A phenylalanine flanked by arginines marks the helical surface of R.RsaI endonuclease that this three-helix minibinder faces. All the structures and outcomes here come from computation, and none is an experimental measurement.

Target: MTTDKSKQDVLSWNVKRIATALKITPEEVRQYFTDGRRVSFVLERRLASEVLLGKITGDEGAGYDIVDKDGHKWEVRSITKDGIYFSPSYMVGSGRKFNEEGFLKKLKEVEGYIAADVESFPDVPFWMVPSMQVLRWWKSGKLGTITKVSRKTALKLLNP

Starting binder: DDLMKGFYKPLEKNAPEKDKKELKKLFQKVEEAKKESKEAEDKAEDKFYRFAGKVLEELLEKLDQ

Predicted structure:
């Protein structure tokens, strides 16, 4: 529990079962889940209930994605073809700007980030990255100027 | 866009009756937001996907019964 290092595990989905539930083909399931954003909506729920034994927070205003069983807060971020951001969700997306003070404040508020490689669906590896590790990457310049890193760089950081 | 609508249709059709209205409402908000801005679209999509995840989880659980 006190380690500074990222911990890796894998969450997996059975594509055939999803296909059965939706009454579509397994190939259609794979096609719909090639977009990492669609993977994220099923991933977040399982991280909360199965990994952290906690709950997804409310829609807006909370400022973090999951509260674990001990009351600690976590951000969930997907590693897509375009990479990953290690910043608060309100700074990510079209028309939004990075704010270093907000980023650092968030690191004090959360236990860490969960980075998940959604491109590997249906077998999605994820890493629980403590806030101190994110801070060390930031201070050493490994997160660029806005905390965005490429998928290749992210995977290297997560598997030193 | 077309893939999102293609995913929405089977999800809404097979969803528990209690969830169909909310799924339709949230998807309609995505379609409306596309006409406004990318930021509006992203926000509406997040809300739709979070509810869609809940519905898919319910459907998978039903298969286990």
């Amino acid at each position: 529990m006190t380690t500074d290092k990222s911990k890796q595990d894998v969450l997996s989905w059975n594509v055939k079962r999803i296909a059965t539930a939706l009454k579509i083909t397994p190939e259609e399931v794979r096609q719909y889940f090639t977009d990492g954003r669609r993977v994220s909506f099923v991933l977040e729920r399982r991280l909360a209930s199965e990994v952290l034994l906690g709950k997804i927070t409310g829609d807006e205003g909370a400022g973090y994605d999951i509260v674990d069983k001990d009351g600690h807060k976590w951000e969930v971020r997907s590693i897509t073809k375009d990479g990953i951001y290690f910043s608060p969700s309100y700074m990510v997306g079209s028309g939004r700007k990075f704010n270093e003070e907000g980023f650092l404040k968030k690191l004090k508020e959360v236990e860490g980030y969960i980075a998940a490689d959604v491109e590997s669906f249906p077998d999605v590896p994820f890493w629980m990255v403590p806030s101190m590790q994110v801070l060390r990457w930031w201070k050493s310049g490994k997160l660029g100027t806005i905390t965005k890193v490429s998928r290749k760089t992210a995977l290297k950081l997560l598997n030193p | 866009d077309d893939l999102m609508k293609g995913f929405y249709k089977p999800l809404e059709k097979n969803a528990p009756e209690k969830d169909k209205k909310e799924l339709k409402k949230l998807f309609q908000k995505v379609e409306e937001a596309k006409k406004e801005s990318k930021e509006a679209e992203d926000k509406a999509e997040d809300k739709f996907y979070r509810f869609a995840g809940k519905v898919l989880e319910e459907l998978l659980e039903k298969l286990d019964q």

Mutations always belong to the binder, and each step builds on the best design so far.

Problem 1. P10, in helix 1, rests against target I24. How would P10G change the interaction?

Solution. It is predicted to weaken it greatly. No reliable pose emerges, perhaps because glycine leaves I24 uncovered and makes the helix more flexible.

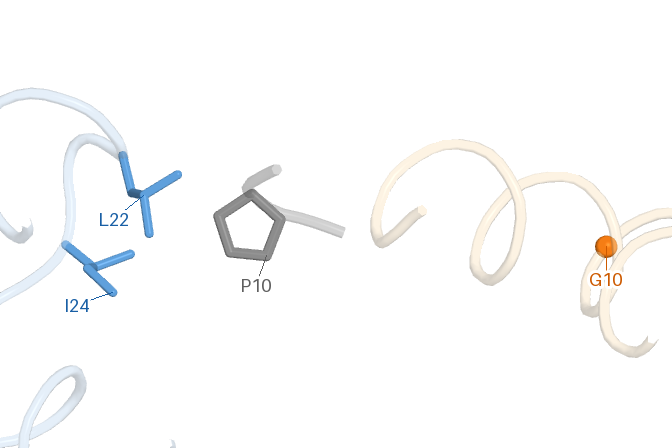
P10G overlaid on the earlier pose near target L22 and I24, with the old side chain gray, the new residue orange and the target's residues blue. Only one of the repeated predictions is pictured each time, with dashes for its possible hydrogen bonds; some don't hold up in repeat predictions, and the text doesn't count them.

Problem 2. In helix 3, E45 forms a salt bridge with target R37, L56 touches target I18 and L22, and L63 touches target R17, T20 and A21. Is E45L+L56Q+L63H an improvement?

Solution. No, it is a large predicted step backward, with no dependable pose. Removing a charge pair and making two nonpolar contacts polar could each contribute.

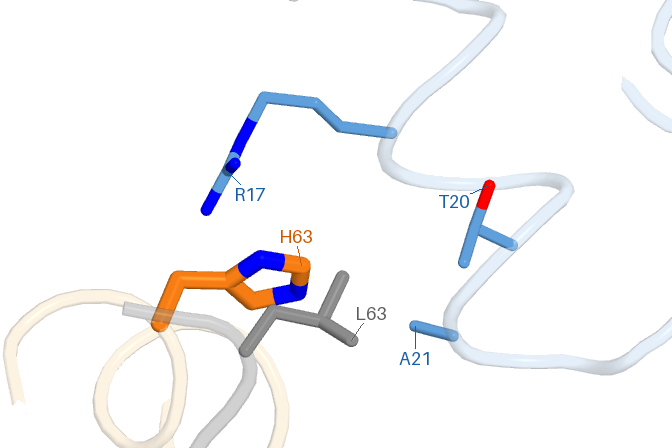
L63H overlaid on the earlier pose near target R17, T20 and A21.

Problem 3. M4 grazes target R38, and K47 grazes target E60. N14 lies against target L22 and K23, hydrogen-bonding to the L22 backbone. Before ordering M4Q+N14Q+K47Y, should we expect it to hurt binding?

Solution. Yes, predicted binding suffers badly. The binder cannot be placed with confidence, and this step cannot separate the three mutations.

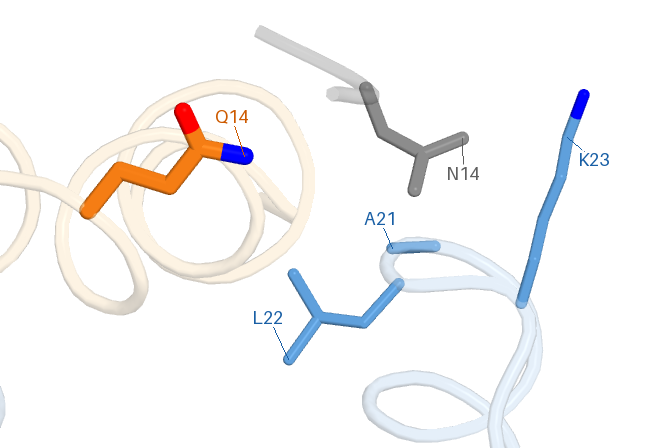
N14Q overlaid on the earlier pose near target A21, L22 and K23.

Problem 4. How would N14Q alone, at that same contact with target L22 and K23, change the interaction?

Solution. It is expected to strengthen it, and N14Q is carried forward. Glutamine touches both residues without the hydrogen bond, so its extra length may simply fit better. The previous loss therefore points to M4Q, K47Y or the combination.

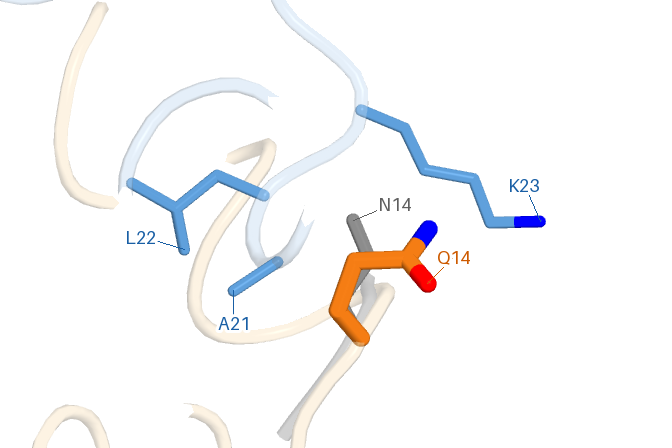
N14Q beside target A21, L22 and K23.

Problem 5. Y49, in helix 3, lies against target R37, R38 and F41 and hydrogen-bonds to R38. Is Y49E an improvement?

Solution. No, it is predicted to be far worse. Glutamate gains a salt bridge with target R38 and a hydrogen bond to target Y32, while binder G6 and D42 lose backbone hydrogen bonds to the target. Placing a charge beside the target's aromatic rings may cost more than the pairing returns.

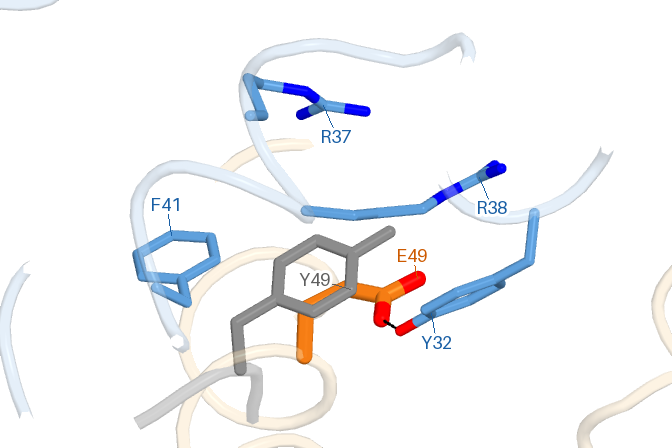
Y49E among target Y32, R37, R38 and F41.

Problem 6. L63, near the end of helix 3, covers target R17, T20 and A21. Would L63M hurt binding?

Solution. No, it is essentially neutral in the model, and leucine stays. Methionine reaches the same three residues, suggesting that either nonpolar chain serves.

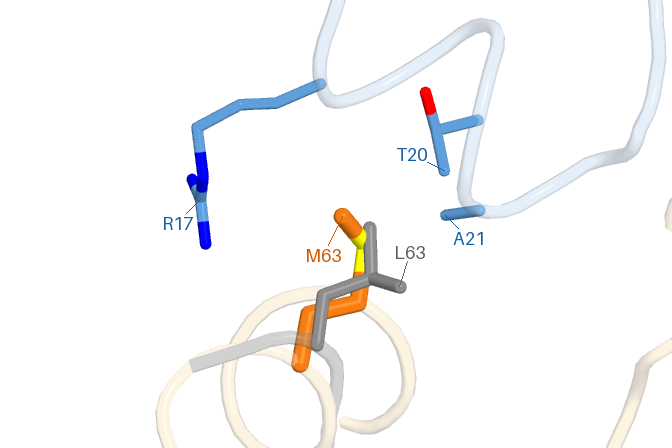
L63M beside target R17, T20 and A21.

Problem 7. L3, early in helix 1, leans on target Q31 and Y32. How would L3D change the interaction?

Solution. It should weaken it sharply, by prediction. Aspartate makes hydrogen bonds with target Q31 and R38 but leaves Y32, and binder F7 loses target L22 and F41. The new polar contacts apparently cannot replace nonpolar packing.

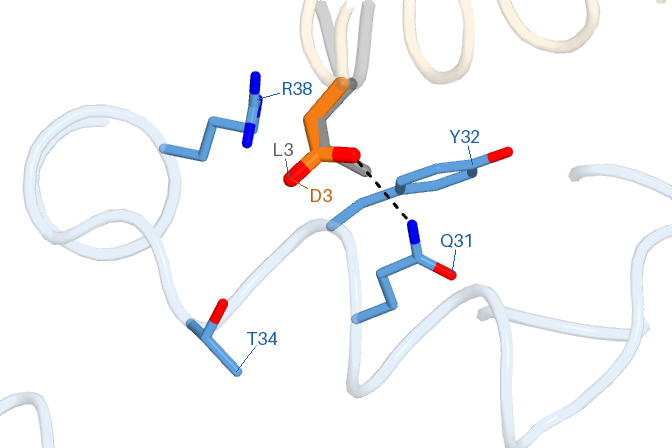
L3D near target Q31, Y32, T34 and R38.

Problem 8. Q28, in helix 2, has no lasting target contact. Y49 meets target R37, R38 and F41, and L63 meets target R17, T20 and A21. Is Q28K+Y49R+L63M an improvement?

Solution. No, the predicted setback is large. K28 stays off the target and M63 keeps leucine's contacts, but R49 brings a positive charge close to target R38. Since L63M alone was neutral, repulsion is a plausible cause, though Y49R is not isolated.

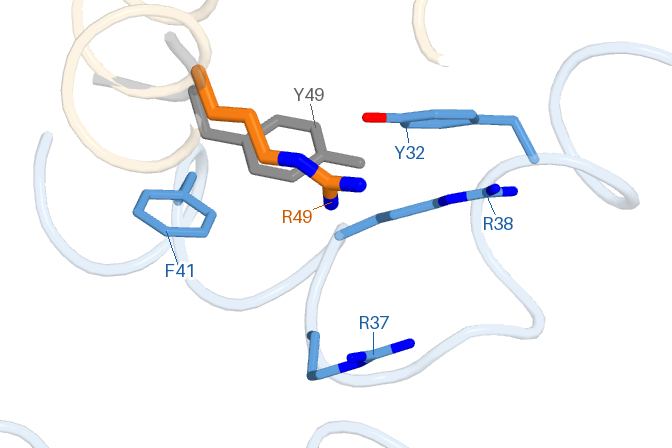
Y49R among target Y32, R37, R38 and F41.

Problem 9. L11 touches target L22, and Q14 touches target L22 and K23. R50 pairs with target E44 and hydrogen-bonds to the backbone of target T57. Before L11I+Q14E+R50V goes on order, does it hurt binding?

Solution. Yes, computed binding suffers severely, and no trustworthy pose remains. Valine cannot make arginine's polar contacts, but either helix 1 mutation could also matter.

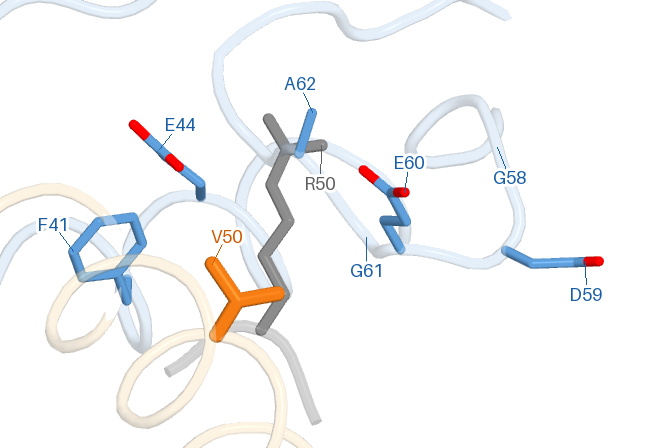
R50V overlaid on the earlier pose near target F41, E44 and the stretch from G58 to A62.

Problem 10. How would R50P, replacing the same partner of target E44 and T57, change the interaction?

Solution. It is predicted to weaken it greatly, again without a reliable pose. Like valine, proline removes the charge, and it probably also disrupts helix 3.

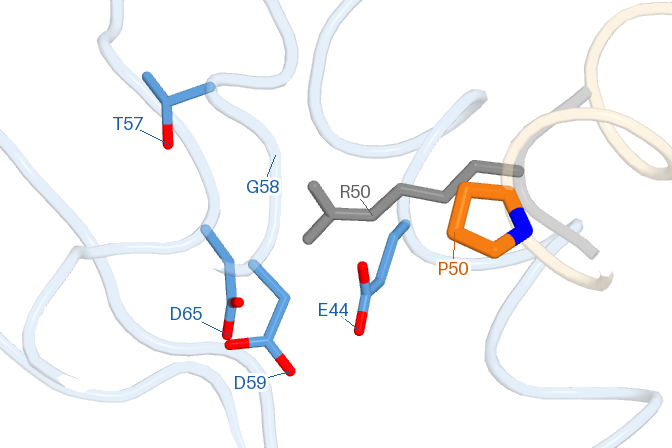
R50P overlaid on the earlier pose near target E44, T57, G58, D59 and D65.

Problem 11. L60, in helix 3, sits against target R17 and I18. Is L60Y an improvement?

Solution. No, it is a step backward in predicted binding. Tyrosine keeps both contacts, reaches target W13 and hydrogen-bonds to the backbone of target N14. These gains do not explain the decline, though the ring may be too bulky.

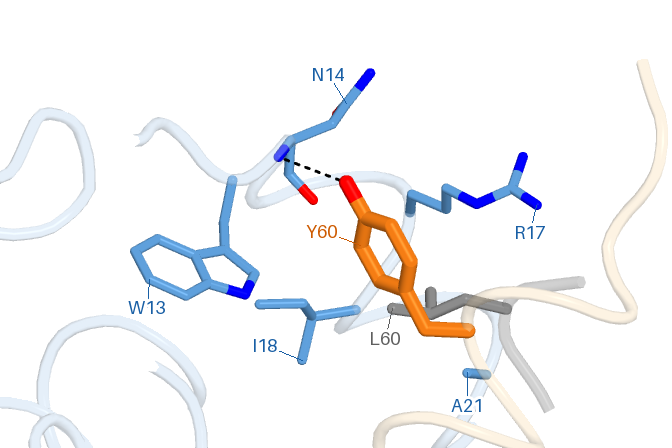
L60Y near target W13, N14, R17, I18 and A21.

Problem 12. L56 rests on target L22. Would L56M hurt binding?

Solution. No, the prediction is about the same, so leucine stays. Methionine also reaches target I18 and V42, but its greater flexibility may offset the wider coverage.

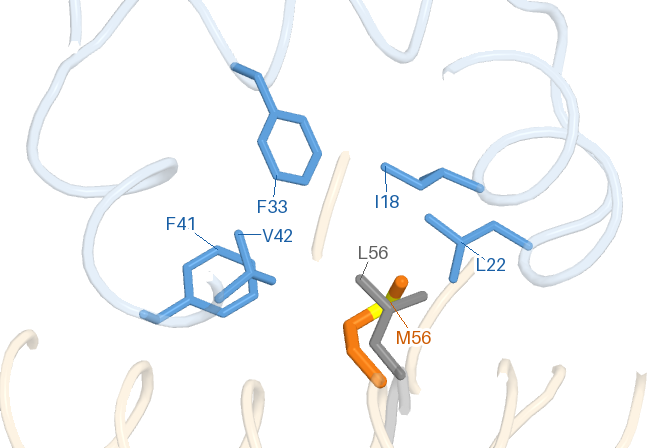
L56M among target I18, L22, F33, F41 and V42.

Problem 13. G53, within helix 3, only brushes target F41 and R45. How would G53A change the interaction?

Solution. It is predicted to strengthen it, and G53A is kept. Alanine nestles against target F41 and V42, and binder D46 and R50 now touch F41 too, although binder F7 leaves it. The methyl group probably fills a small gap while steadying the helix.

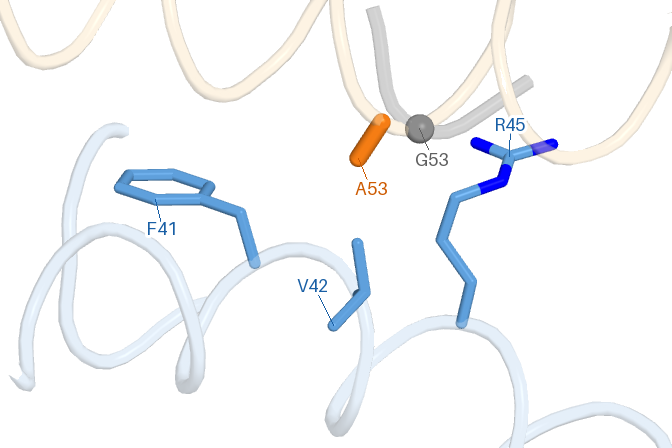
G53A beside target F41, V42 and R45.

Problem 14. G6 now has no lasting target contact, and P10 rests on target I24. Y49 touches target Y32, R37, R38 and F41, hydrogen-bonding to R38. Is G6I+P10G+Y49N an improvement?

Solution. Yes, it is a predicted improvement, and all three mutations are carried forward. I6 covers target I24 and E28, while G10 hardly reaches the target. N49 hydrogen-bonds to target Y32 and touches F41, and binder F7 gains target F33.

Isoleucine may take over proline's contact one helical turn away, which would explain why P10G is tolerated here. Asparagine, unlike glutamate or arginine, adds no charge. No single mutation can be given the credit.

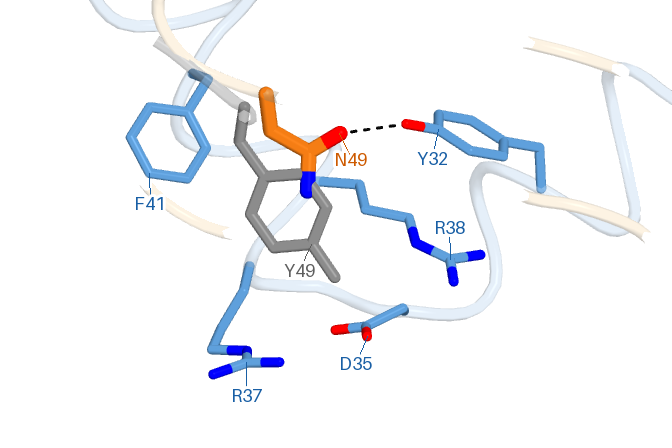
Y49N near target Y32, D35, R37, R38 and F41.

Problem 15. L3 still leans on target Q31 and Y32. Before ordering L3M, should we expect binding to suffer?

Solution. No, it is computed to be essentially neutral, and leucine stays. Methionine keeps only the Q31 contact, so nonpolar character may matter more here than touching Y32.

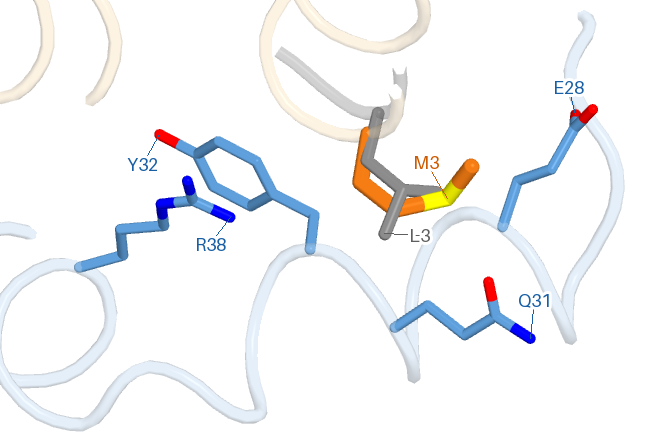
L3M near target E28, Q31, Y32 and R38.

Problem 16. F7, in helix 1, contacts target L22, Y32 and F33. How would F7M change the interaction?

Solution. Predicted binding hardly changes, and phenylalanine stays. Methionine loses F33 but holds L22 and Y32, suggesting that a ring is not essential.

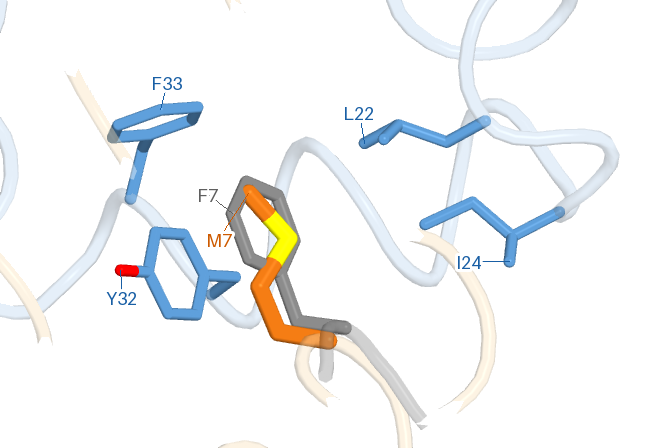
F7M among target L22, I24, Y32 and F33.

The best design overall comes from step 14 and carries G6I+P10G+N14Q+Y49N+G53A. Its interface is modelled with confidence, and its predicted binding is far better than the starting design's.

Final binder: DDLMKIFYKGLEKQAPEKDKKELKKLFQKVEEAKKESKEAEDKAEDKFNRFAAKVLEELLEKLDQ

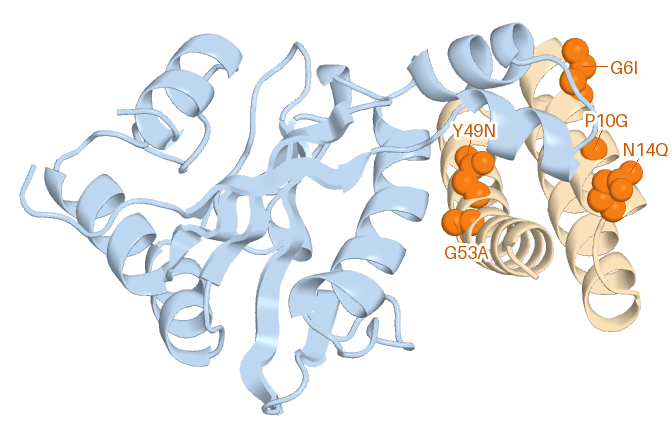
The final complex, with the target pale blue, the binder pale orange and the side chains that differ from the start as orange spheres.

For this target, the predictions favor nonpolar side chains at binder positions 3, 6, 7, 11, 56, 60 and 63, covering target I18, A21, L22, I24, Y32 and F33. Methionine is tolerated at 3, 7, 56 and 63 without a gain. They prefer alanine to glycine at 53, against target F41 and V42, and glutamine to asparagine at 14. Position 49 accommodates an uncharged residue that can hydrogen-bond.

Around that core, binder D42 and D46 pair with target R37, E57 with target R45, and D64 with target R17, although none of these is varied here. Binder R50 finds an acidic partner, target E60 in the final model.

The predictions argue against aspartate at 3, a charge at 49, proline at 50, tyrosine at 60, and glycine at 10 unless another residue covers target I24. Extra hydrogen bonds and salt bridges do not by themselves mean better predicted binding.